# Side-chain changes in a nanobody against a Bacteroidota ester cyclase

Target, an ester cyclase from Bacteroidota (possibly one domain of it): MAQHPASATAPTDLPAPVSAELAGTVSSVKSPKEIVKDFLSQVRSGLYPEKAGAYMADTVLAHQINSENPVTVRRTPANYTAHVREFLTLFGRFEFEITELLAEDDKVYARWIQKGIHQSAIDNYEPTGLPLIEFTSAVYRVEKEKIVEYWIQSDRQGMDEQLKKNAVLASGK

Starting nanobody (VHH): QVQLVESGGGLVQAGGSLRLSCAASGSILAYLEMGWYRQAPGKQRELVAAITSDGTTDYADSVKGRFTLSRDNAKNTVYLQMNSLKPEDTAVYYCNVQGYYSYWGQGTQVTVSS

Predicted complex (target, then binder):
């Protein structure tokens, strides 16, 4: 039989109330906007790719809204982590800036700029070490504090033109 | 520079097995998700199976338990073992690599006769 420690201190100076515990347990529910902001700044930014599961559902529908070849990619936290690490390989430690973040109900529009260097081969383009800048926008849908679906479009023509221009510059030596 | 070469398709009776291979070339593929999609006549291309560089797999519900995807990172090759094949598995099977761009093979026909 474990003995209670005898703290005989009289009450009107009451023992610590449960309120400290309640303050520690009360809501940190994040809005859809906060979920997407944290996801982009912590995971998509390349800082902590391994934290994808904190923000993504087990299966996420990633709609690539390219009119010439629309496709829905099935993302999981694990394959998204790998996807971000691929970007780190291709572009190095890139700069990442959210330039717009707007929310309505369960959907969040985000736009960002990624600035890196051409560090590994992209399609037919050998690495040049020259800057590459990507503009991307997406709409994320959030359920129960997790991303479940998104529609994403990057400025792929702009990237292709940069790759072509850089290849010419690199070969002009 | 990225080239995907599929092999292993063909004609097989229902209940049979086939093993598809996709060898990828190029300097970027060891760390990318690779997998298989399929397209039957008149249908949209659908995911069959995908695998990350660290071995995490994702399977379409229609193939779970029958198909197994594996990866040899040293050879940049994925394998799709297809068992207990059904006529509904008849399709052109496309190798896919998801990088900055999406890369696709030319496809290999799988035909399952009843």
């Amino acid at each position: 039989m474990a003995q209670h420690p005898a703290s005989a201190t009289a009450p009107t100076d009451l023992p610590a109330p449960v309120s400290a515990e309640l303050a520690g347990t009360v809501s940190s529910v994040k809005s859809p906007k906060e979920i997407v902001k944290d996801f982009l700044s912590q995971v998509r930014s390349g800082l902590y790719p391994e934290k994808a599961g904190a923000y993504m559902a087990d299966t996420v529908l990633a709609h690539q809204i390219n009119s010439e070849n629309p496709v829905t990619v099935r993302r999981t936290p694990a394959n998204y982590t790998a996807h971000v690490r691929e970007f780190l390989t291709l572009f190095g430690r890139f700069e990442f800036e959210i330039t717009e973040l707007l929310a309505e109900d369960d959907k969040v529009y985000a736009r960002w700029i990624q600035k890196g260097i051409h560090q590994s081969a992209i399609d037919n383009y050998e690495p040049t070490g020259l800057p590459l800048i990507e503009f991307t926008s997406a709409v994320y849908r959030v359920e129960k504090e997790k991303i479940v679906e998104y529609w994403i479009q990057s400025d792929r023509q702009g990237m292709d033109e940069q790759l072509k221009k850089n290849a010419v510059l690199a070969s002009g030596k | 520079q990225v080239q995907l070469v599929e092999s292993g398709g063909g004609l097989v009776q229902a209940g049979g097995s086939l093993r598809l291979s996709c060898a990828a070339s190029g300097s970027i593929l060891a760390y990318l998700e690779m997998g298989w999609y399929r397209q039957a006549p008149g249908k949209q291309r659908e995911l069959v199976a995908a695998i990350t560089s660290d071995g995490t797999t994702d399977y379409a519900d229609s193939v779970k338990g029958r198909f197994t995807l594996s990866r040899d990172n040293a050879k940049n090759t994925v394998y799709l073992q297809m068992n207990s094949l059904k006529p509904e598995d008849t399709a052109v099977y496309y190798c896919n690599v998801q990088g900055y761009y999406s890369y696709w093979g030319q496809g290999t026909q799988v035909t399952v006769s009843s």

The target site combined a helical surface (Asn79, Glu86, Phe87, Phe91, Met159), strand residues (Val71 to Arg75, Glu134) and a loop (Ser120 to Asn124). The nanobody's CDR3 initially met the nonpolar helical residues and the loop, CDR1 lay against Glu86 and Thr89, and CDR2 reached Arg74.

All structures here were computed, and every outcome reflects a predicted interface rather than a measured affinity. Each round changed the parent, meaning the best binder so far. Numbering is sequential along each chain and follows no antibody scheme.

## Round 1: Tyr100→Phe

Tyr100→Phe in CDR3 ranked far worse than the parent. The tyrosine had packed against target Phe87, Phe91, Ile122, Glu134 and Met159 and hydrogen-bonded to Glu134. Phenylalanine lacks only the hydroxyl, yet gave no reliable pose, suggesting that this bond helped anchor the ring.

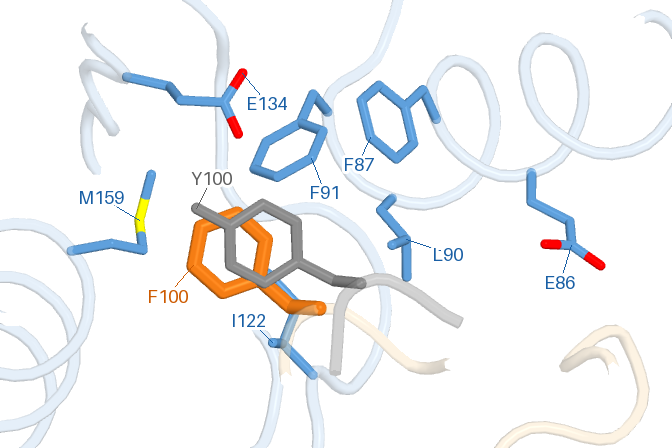
Tyr100→Phe near Phe87, Phe91 and Glu134, with the old side chain gray, the new one orange and target residues blue. In every panel, a dashed line is a polar contact in that particular model; the text counts only contacts that most of the models share.

## Round 2: Glu33→Lys

The calculation strongly disfavored Glu33→Lys in CDR1. The glutamate had only grazed target Arg75 and Asn79, but the variant could not be placed with confidence. Reversing the charge beside an arginine may have introduced repulsion.

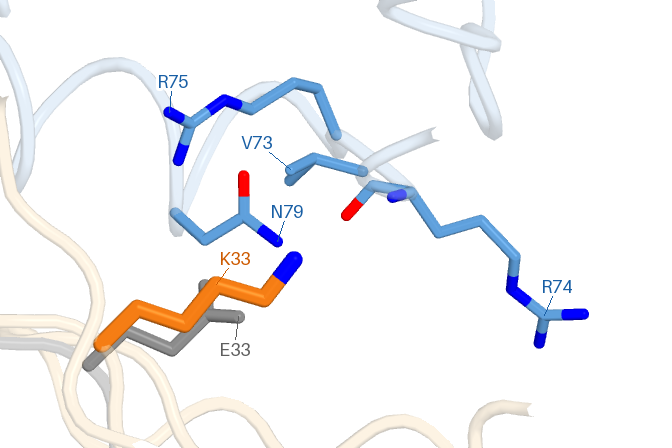
Glu33→Lys, laid onto the parent's pose, near target Arg75 and Asn79.

## Round 3: Tyr100→Arg

Computed binding went down sharply with Tyr100→Arg, and the pose became uncertain. Arginine could in principle pair with target Glu134, but probably replaced the ring poorly against Phe87 and Phe91.

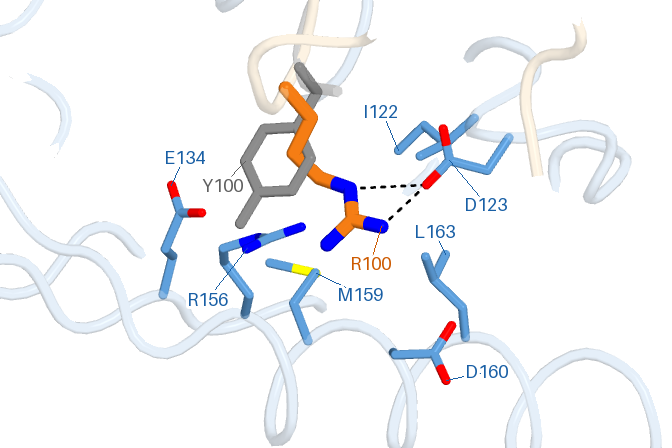
Tyr100→Arg with target Ile122, Glu134 and Met159.

## Round 4: Tyr100→Met

Tyr100→Met ranked far below the parent, with no dependable binding mode. Methionine suits nonpolar surroundings, but offered neither the flat ring nor a donor for target Glu134. Hydrophobicity alone was apparently insufficient.

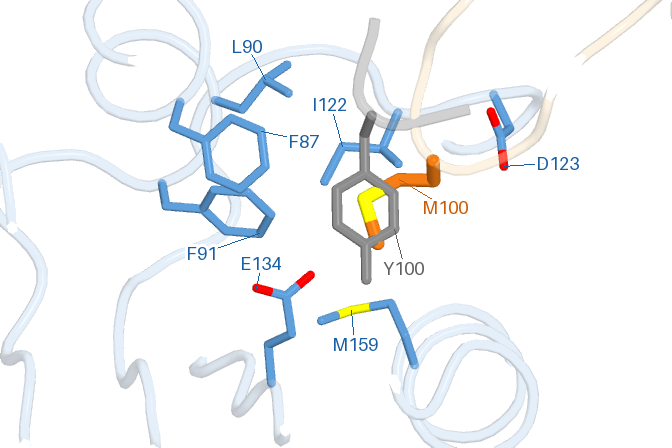
Tyr100→Met among target Phe87, Phe91, Glu134 and Met159.

## Round 5: Tyr103→Ile

Tyr103→Ile in CDR3 was expected to hurt binding. The tyrosine had rested on target Asp123, whereas the variant's placement was uncertain. A branched, wholly nonpolar side chain may have been a poor neighbor for that carboxylate.

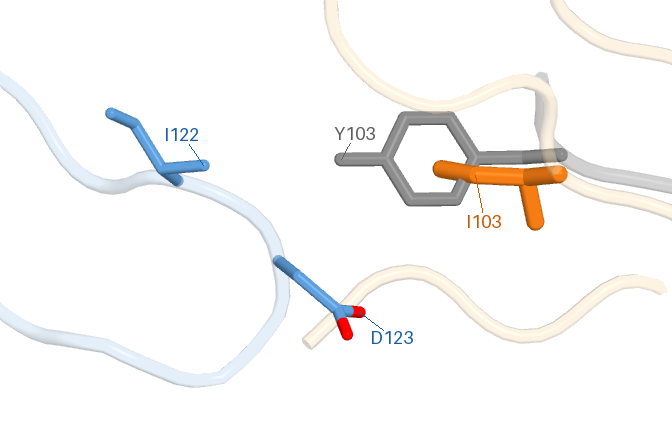
Tyr103→Ile beside target Ile122 and Asp123.

## Round 6: Tyr101→Leu

The calculation disfavored Tyr101→Leu in CDR3. Tyrosine had lain across target Ile122, Asp123 and Leu163, and no convincing pose emerged without it. The shorter leucine perhaps could not span this partly polar surface.

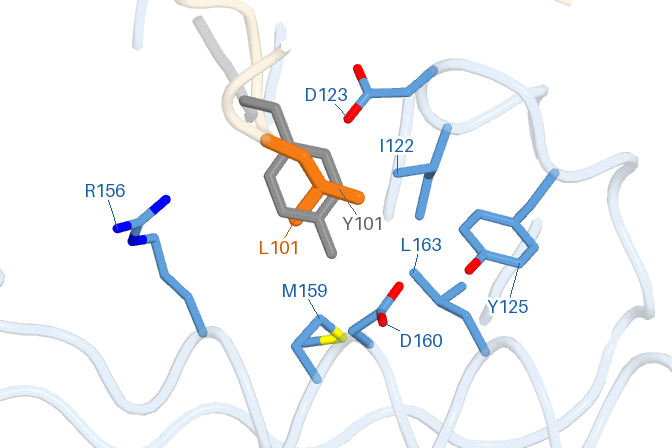
Tyr101→Leu near target Ile122, Asp123 and Leu163.

## Round 7: Asp58→Asn

With Asp58→Asn in CDR2, computed binding fell steeply. The aspartate had formed a salt bridge with target Arg74. Asparagine keeps the size but removes the charge, so the loss of a clear pose pointed to that charge as important.

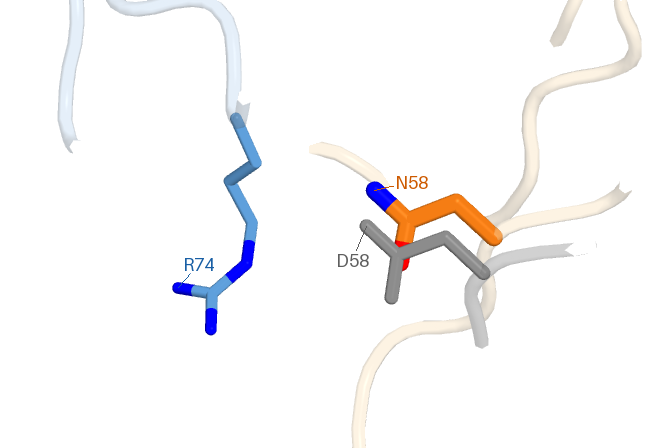
Asp58→Asn opposite target Arg74.

## Round 8: Tyr59→Asn and Tyr100→Asp

Together, Tyr59→Asn in CDR2 and Tyr100→Asp ranked much worse and left the pose unresolved. Binder Tyr59 had made a backbone hydrogen bond to target Arg74. Aspartate at 100 removed the ring and brought a like charge toward target Glu134, a plausible cause, although the two changes were not separated.

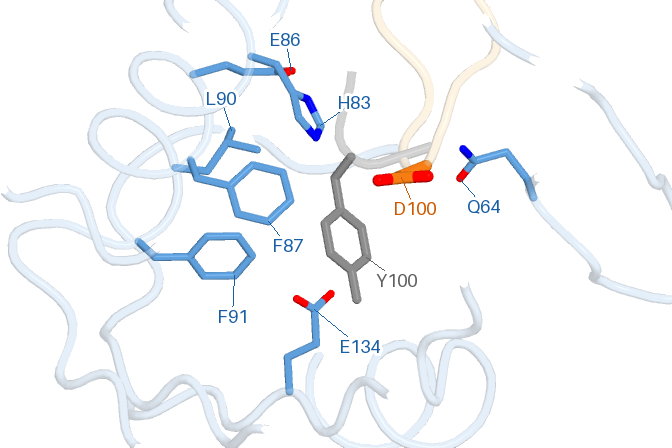
Tyr100→Asp near target Phe87, Phe91 and Glu134.

## Round 9: Tyr31→Arg

Tyr31→Arg in CDR1 ranked better and became the parent. The tyrosine had packed on target Glu86 and Thr89, while the arginine held no steady contact in this model. Elsewhere, binder framework Tyr37 gained a hydrogen bond to the backbone of target Arg74. Positive charge near Glu86 may have helped, but the contacts did not clearly explain the gain.

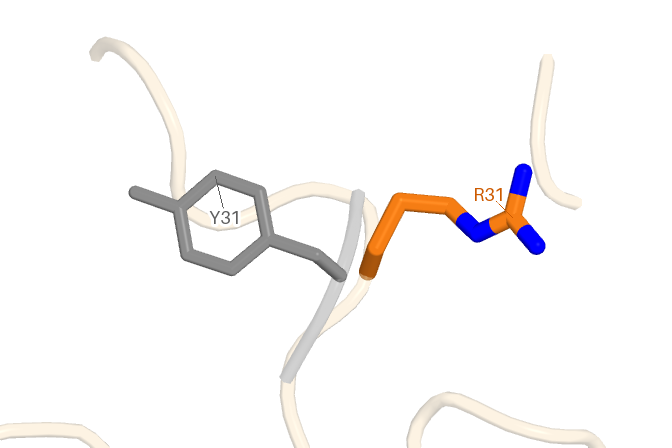
Tyr31→Arg, with the old binder laid onto the new pose and no target residue close enough to draw.

## Round 10: Glu33→Tyr and Tyr100→Phe

Combining Glu33→Tyr with Tyr100→Phe was strongly disfavored, and no trustworthy pose resulted. Binder Glu33 had packed on target Asn79, and Tyr100 had still bonded to Glu134. Phe100 had already ranked far worse alone, so the pair said little about Tyr33.

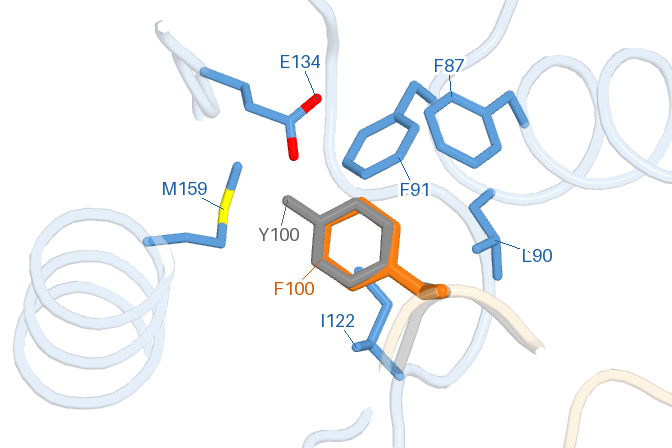
Tyr100→Phe with target Phe87, Phe91, Ile122 and Glu134.

## Round 11: Leu32→Glu and Tyr100→Glu

Leu32→Glu in CDR1, paired with Tyr100→Glu, lowered computed binding greatly. The leucine had packed on target Glu86 and the tyrosine had bonded to Glu134, so each change put an acid where an acid was already close. Repulsion could explain the uncertain pose, though neither share was isolated.

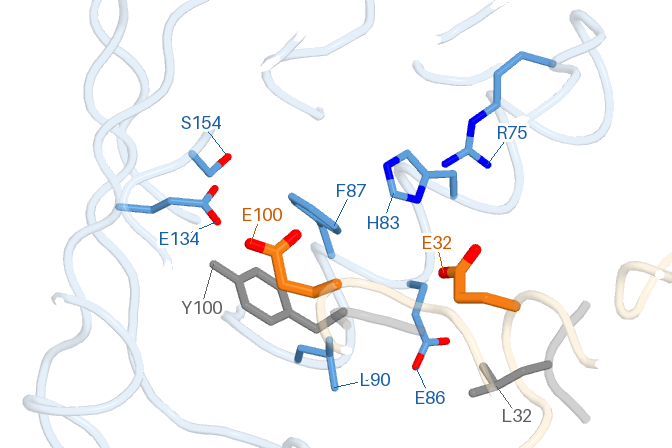
Leu32→Glu and Tyr100→Glu near target Glu86, Phe87 and Glu134.

## Round 12: Gln98→Glu

The calculation favored Gln98→Glu in CDR3, and it was carried forward. Glutamate kept the glutamine's packing on target Val73 and added a salt bridge to Arg75, probably the source of the gain. Binder Glu33 also gained a hydrogen bond to target Asn79, while binder Thr52 and Tyr100 lost packing on Asn79 and Glu134, respectively.

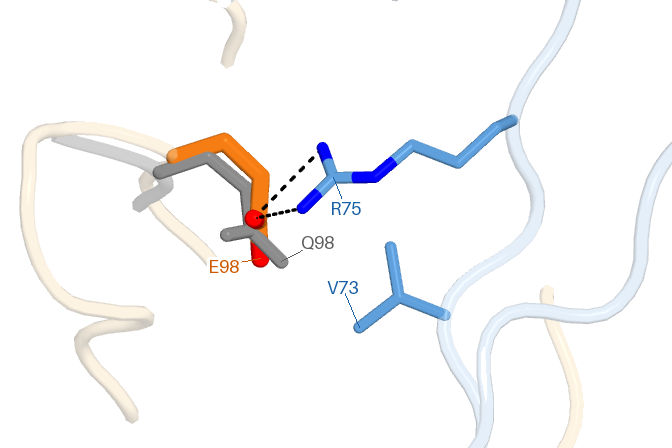
Gln98→Glu beside target Val73 and Arg75.

## Round 13: Tyr59→Gly

Tyr59→Gly ranked far worse. The backbone hydrogen bond to target Arg74 disappeared and the pose shifted, perhaps because glycine loosened this stretch of CDR2. Binder Tyr100 and Tyr101 gained contacts with target Glu134, and Tyr101 with Met159. However, CDR1 lost Leu32's packing and a salt bridge that Arg31 had by then formed, both with target Glu86, along with Glu33's bond to Asn79.

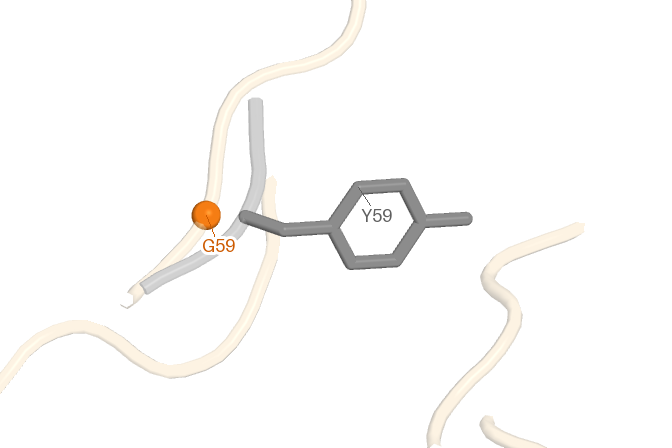
Tyr59→Gly, with the old binder laid onto the new pose and no target residue near enough to show.

## Round 14: Tyr103→Asn

Computed binding dropped sharply with Tyr103→Asn. The smaller side chain only brushed target Asp123, where the ring had packed. Binder Tyr100 regained packing on target Glu134, but Glu33 lost its hold on Asn79 and Glu98 its packing on Val73, suggesting effects across the interface.

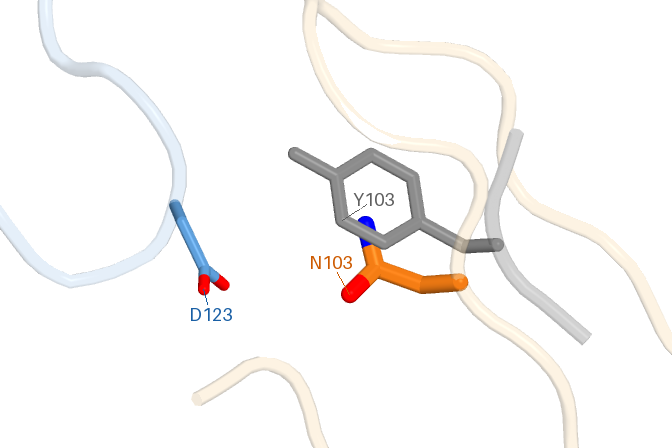
Tyr103→Asn next to target Asp123.

## Round 15: Ser102→Leu

Ser102→Leu in CDR3 was expected to help, and joined the parent. Serine had scarcely reached target Val73, whereas leucine packed against it, a likely hydrophobic gain. Binder Tyr37 moved from target Val73 to Val71 and lost its bond to the Arg74 backbone. Binder Tyr100 recovered packing on target Glu134, while Glu33 lost packing on Asn79.

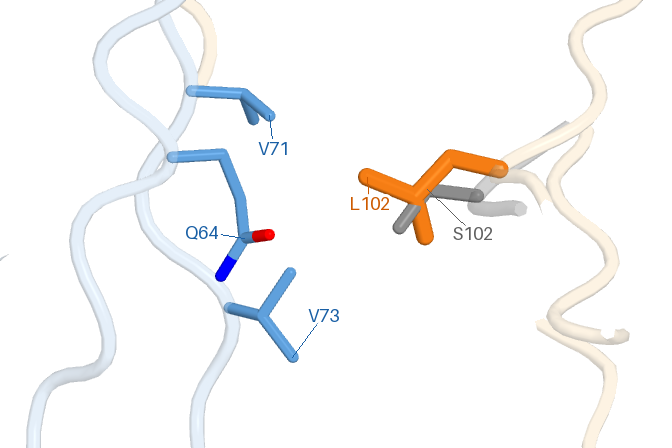
Ser102→Leu with target Gln64, Val71 and Val73.

## Round 16: Gly99→Arg and Tyr103→Asn

Gly99→Arg and Tyr103→Asn, both in CDR3, ranked better together and were kept. Glycine had made no steady contact, but arginine packed on target Glu86, formed a salt bridge with it and hydrogen-bonded to the Ala121 backbone. Asn103 replaced ring packing on target Asp123 with a hydrogen bond. Binder Tyr101 gained packing on Asp123, while binder Ser27 lost a bond to its backbone.

Asn103 had ranked far worse in a parent lacking Leu102 and Arg99, so its value may depend on its neighbors. Arg99 was never tried alone, and the credit belonged to the pair.

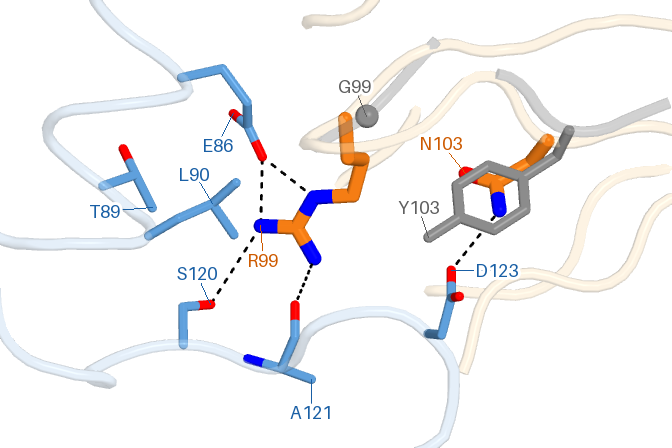
Gly99→Arg and Tyr103→Asn near target Glu86, Ala121 and Asp123.

## Round 17: Tyr100→Glu

Tyr100→Glu was strongly disfavored by the calculation. The parent's ring packing and hydrogen bond to target Glu134 gave way to an uncertain pose. Glutamate probably fitted neither the nonpolar residues nor the neighboring acid.

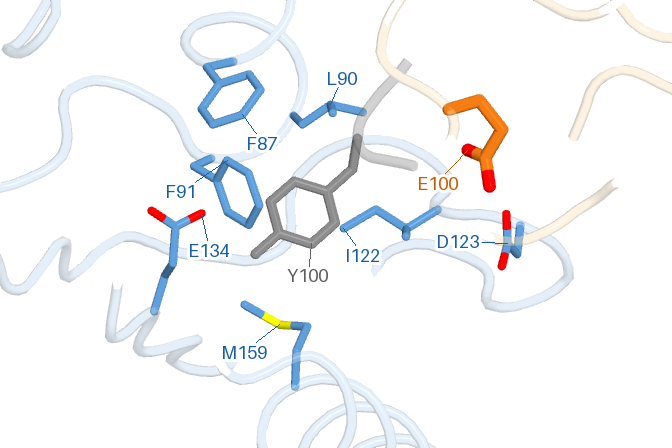
Tyr100→Glu, laid onto the parent's pose, among target Phe87, Phe91 and Glu134.

## Round 18: Tyr101→His

Tyr101→His ranked much worse. In this parent the tyrosine packed on target Ile122, Asp123 and Arg156, and the variant had no reliable placement. Histidine, like leucine, may have been too short to cover that surface.

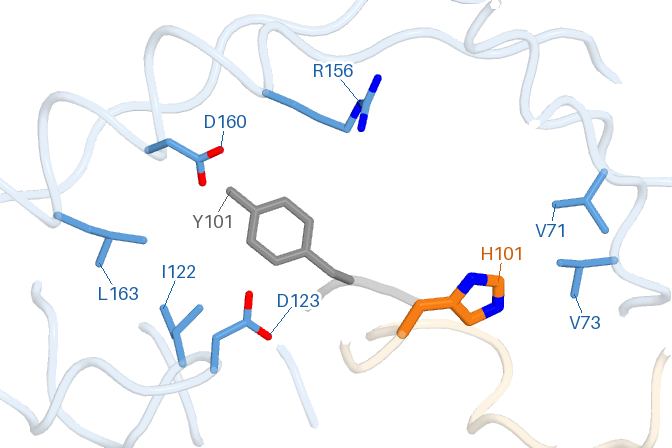
Tyr101→His, laid onto the parent's pose, near target Ile122, Asp123 and Arg156.

## The resulting design

The best design came from round 16 and carried Tyr31→Arg, Gln98→Glu, Gly99→Arg, Ser102→Leu and Tyr103→Asn. It ranked far better than the start, with a confidently predicted interface.

Final sequence: QVQLVESGGGLVQAGGSLRLSCAASGSILARLEMGWYRQAPGKQRELVAAITSDGTTDYADSVKGRFTLSRDNAKNTVYLQMNSLKPEDTAVYYCNVERYYLNWGQGTQVTVSS

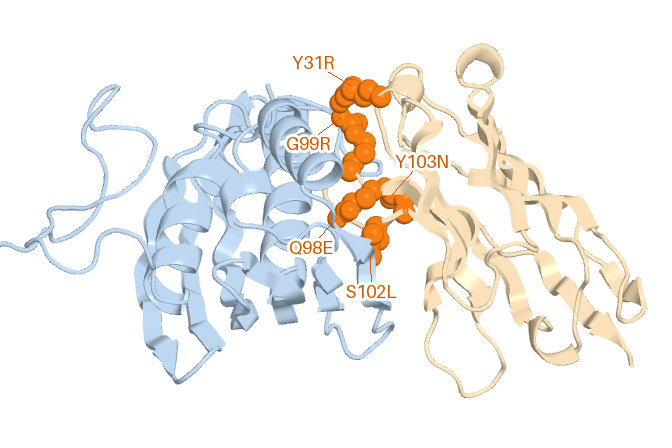
The final complex, with the target pale blue, the binder pale orange and side chains that differ from the start as orange spheres.

## What this target wants from a binder

The predictions favored tyrosine at binder position 100, with its ring against target Phe87, Phe91, Ile122 and Met159 and its hydroxyl available to Glu134. They also favored tyrosine at 101, across the target's Ile122 and Asp123. Every replacement tried at either position ranked worse.

Around that core, they favored complementary charges: binder Asp58 for target Arg74, Glu98 for Arg75, and Arg31 and Arg99 for Glu86. Binder Glu33 served as a polar partner for target Asn79, and Leu102 as a nonpolar one for Val73. Asn103 was favored only in the design that also had Arg99 and Leu102. In the final model, binder framework Tyr37, Gln44, Leu47 and Trp104 added support along target Pro70, Val71 and Arg74.

The calculations argued against neutralizing binder Asp58, putting lysine at 33, glycine at 59 or isoleucine at 103, and placing acids toward target Glu134 or, less certainly, Glu86.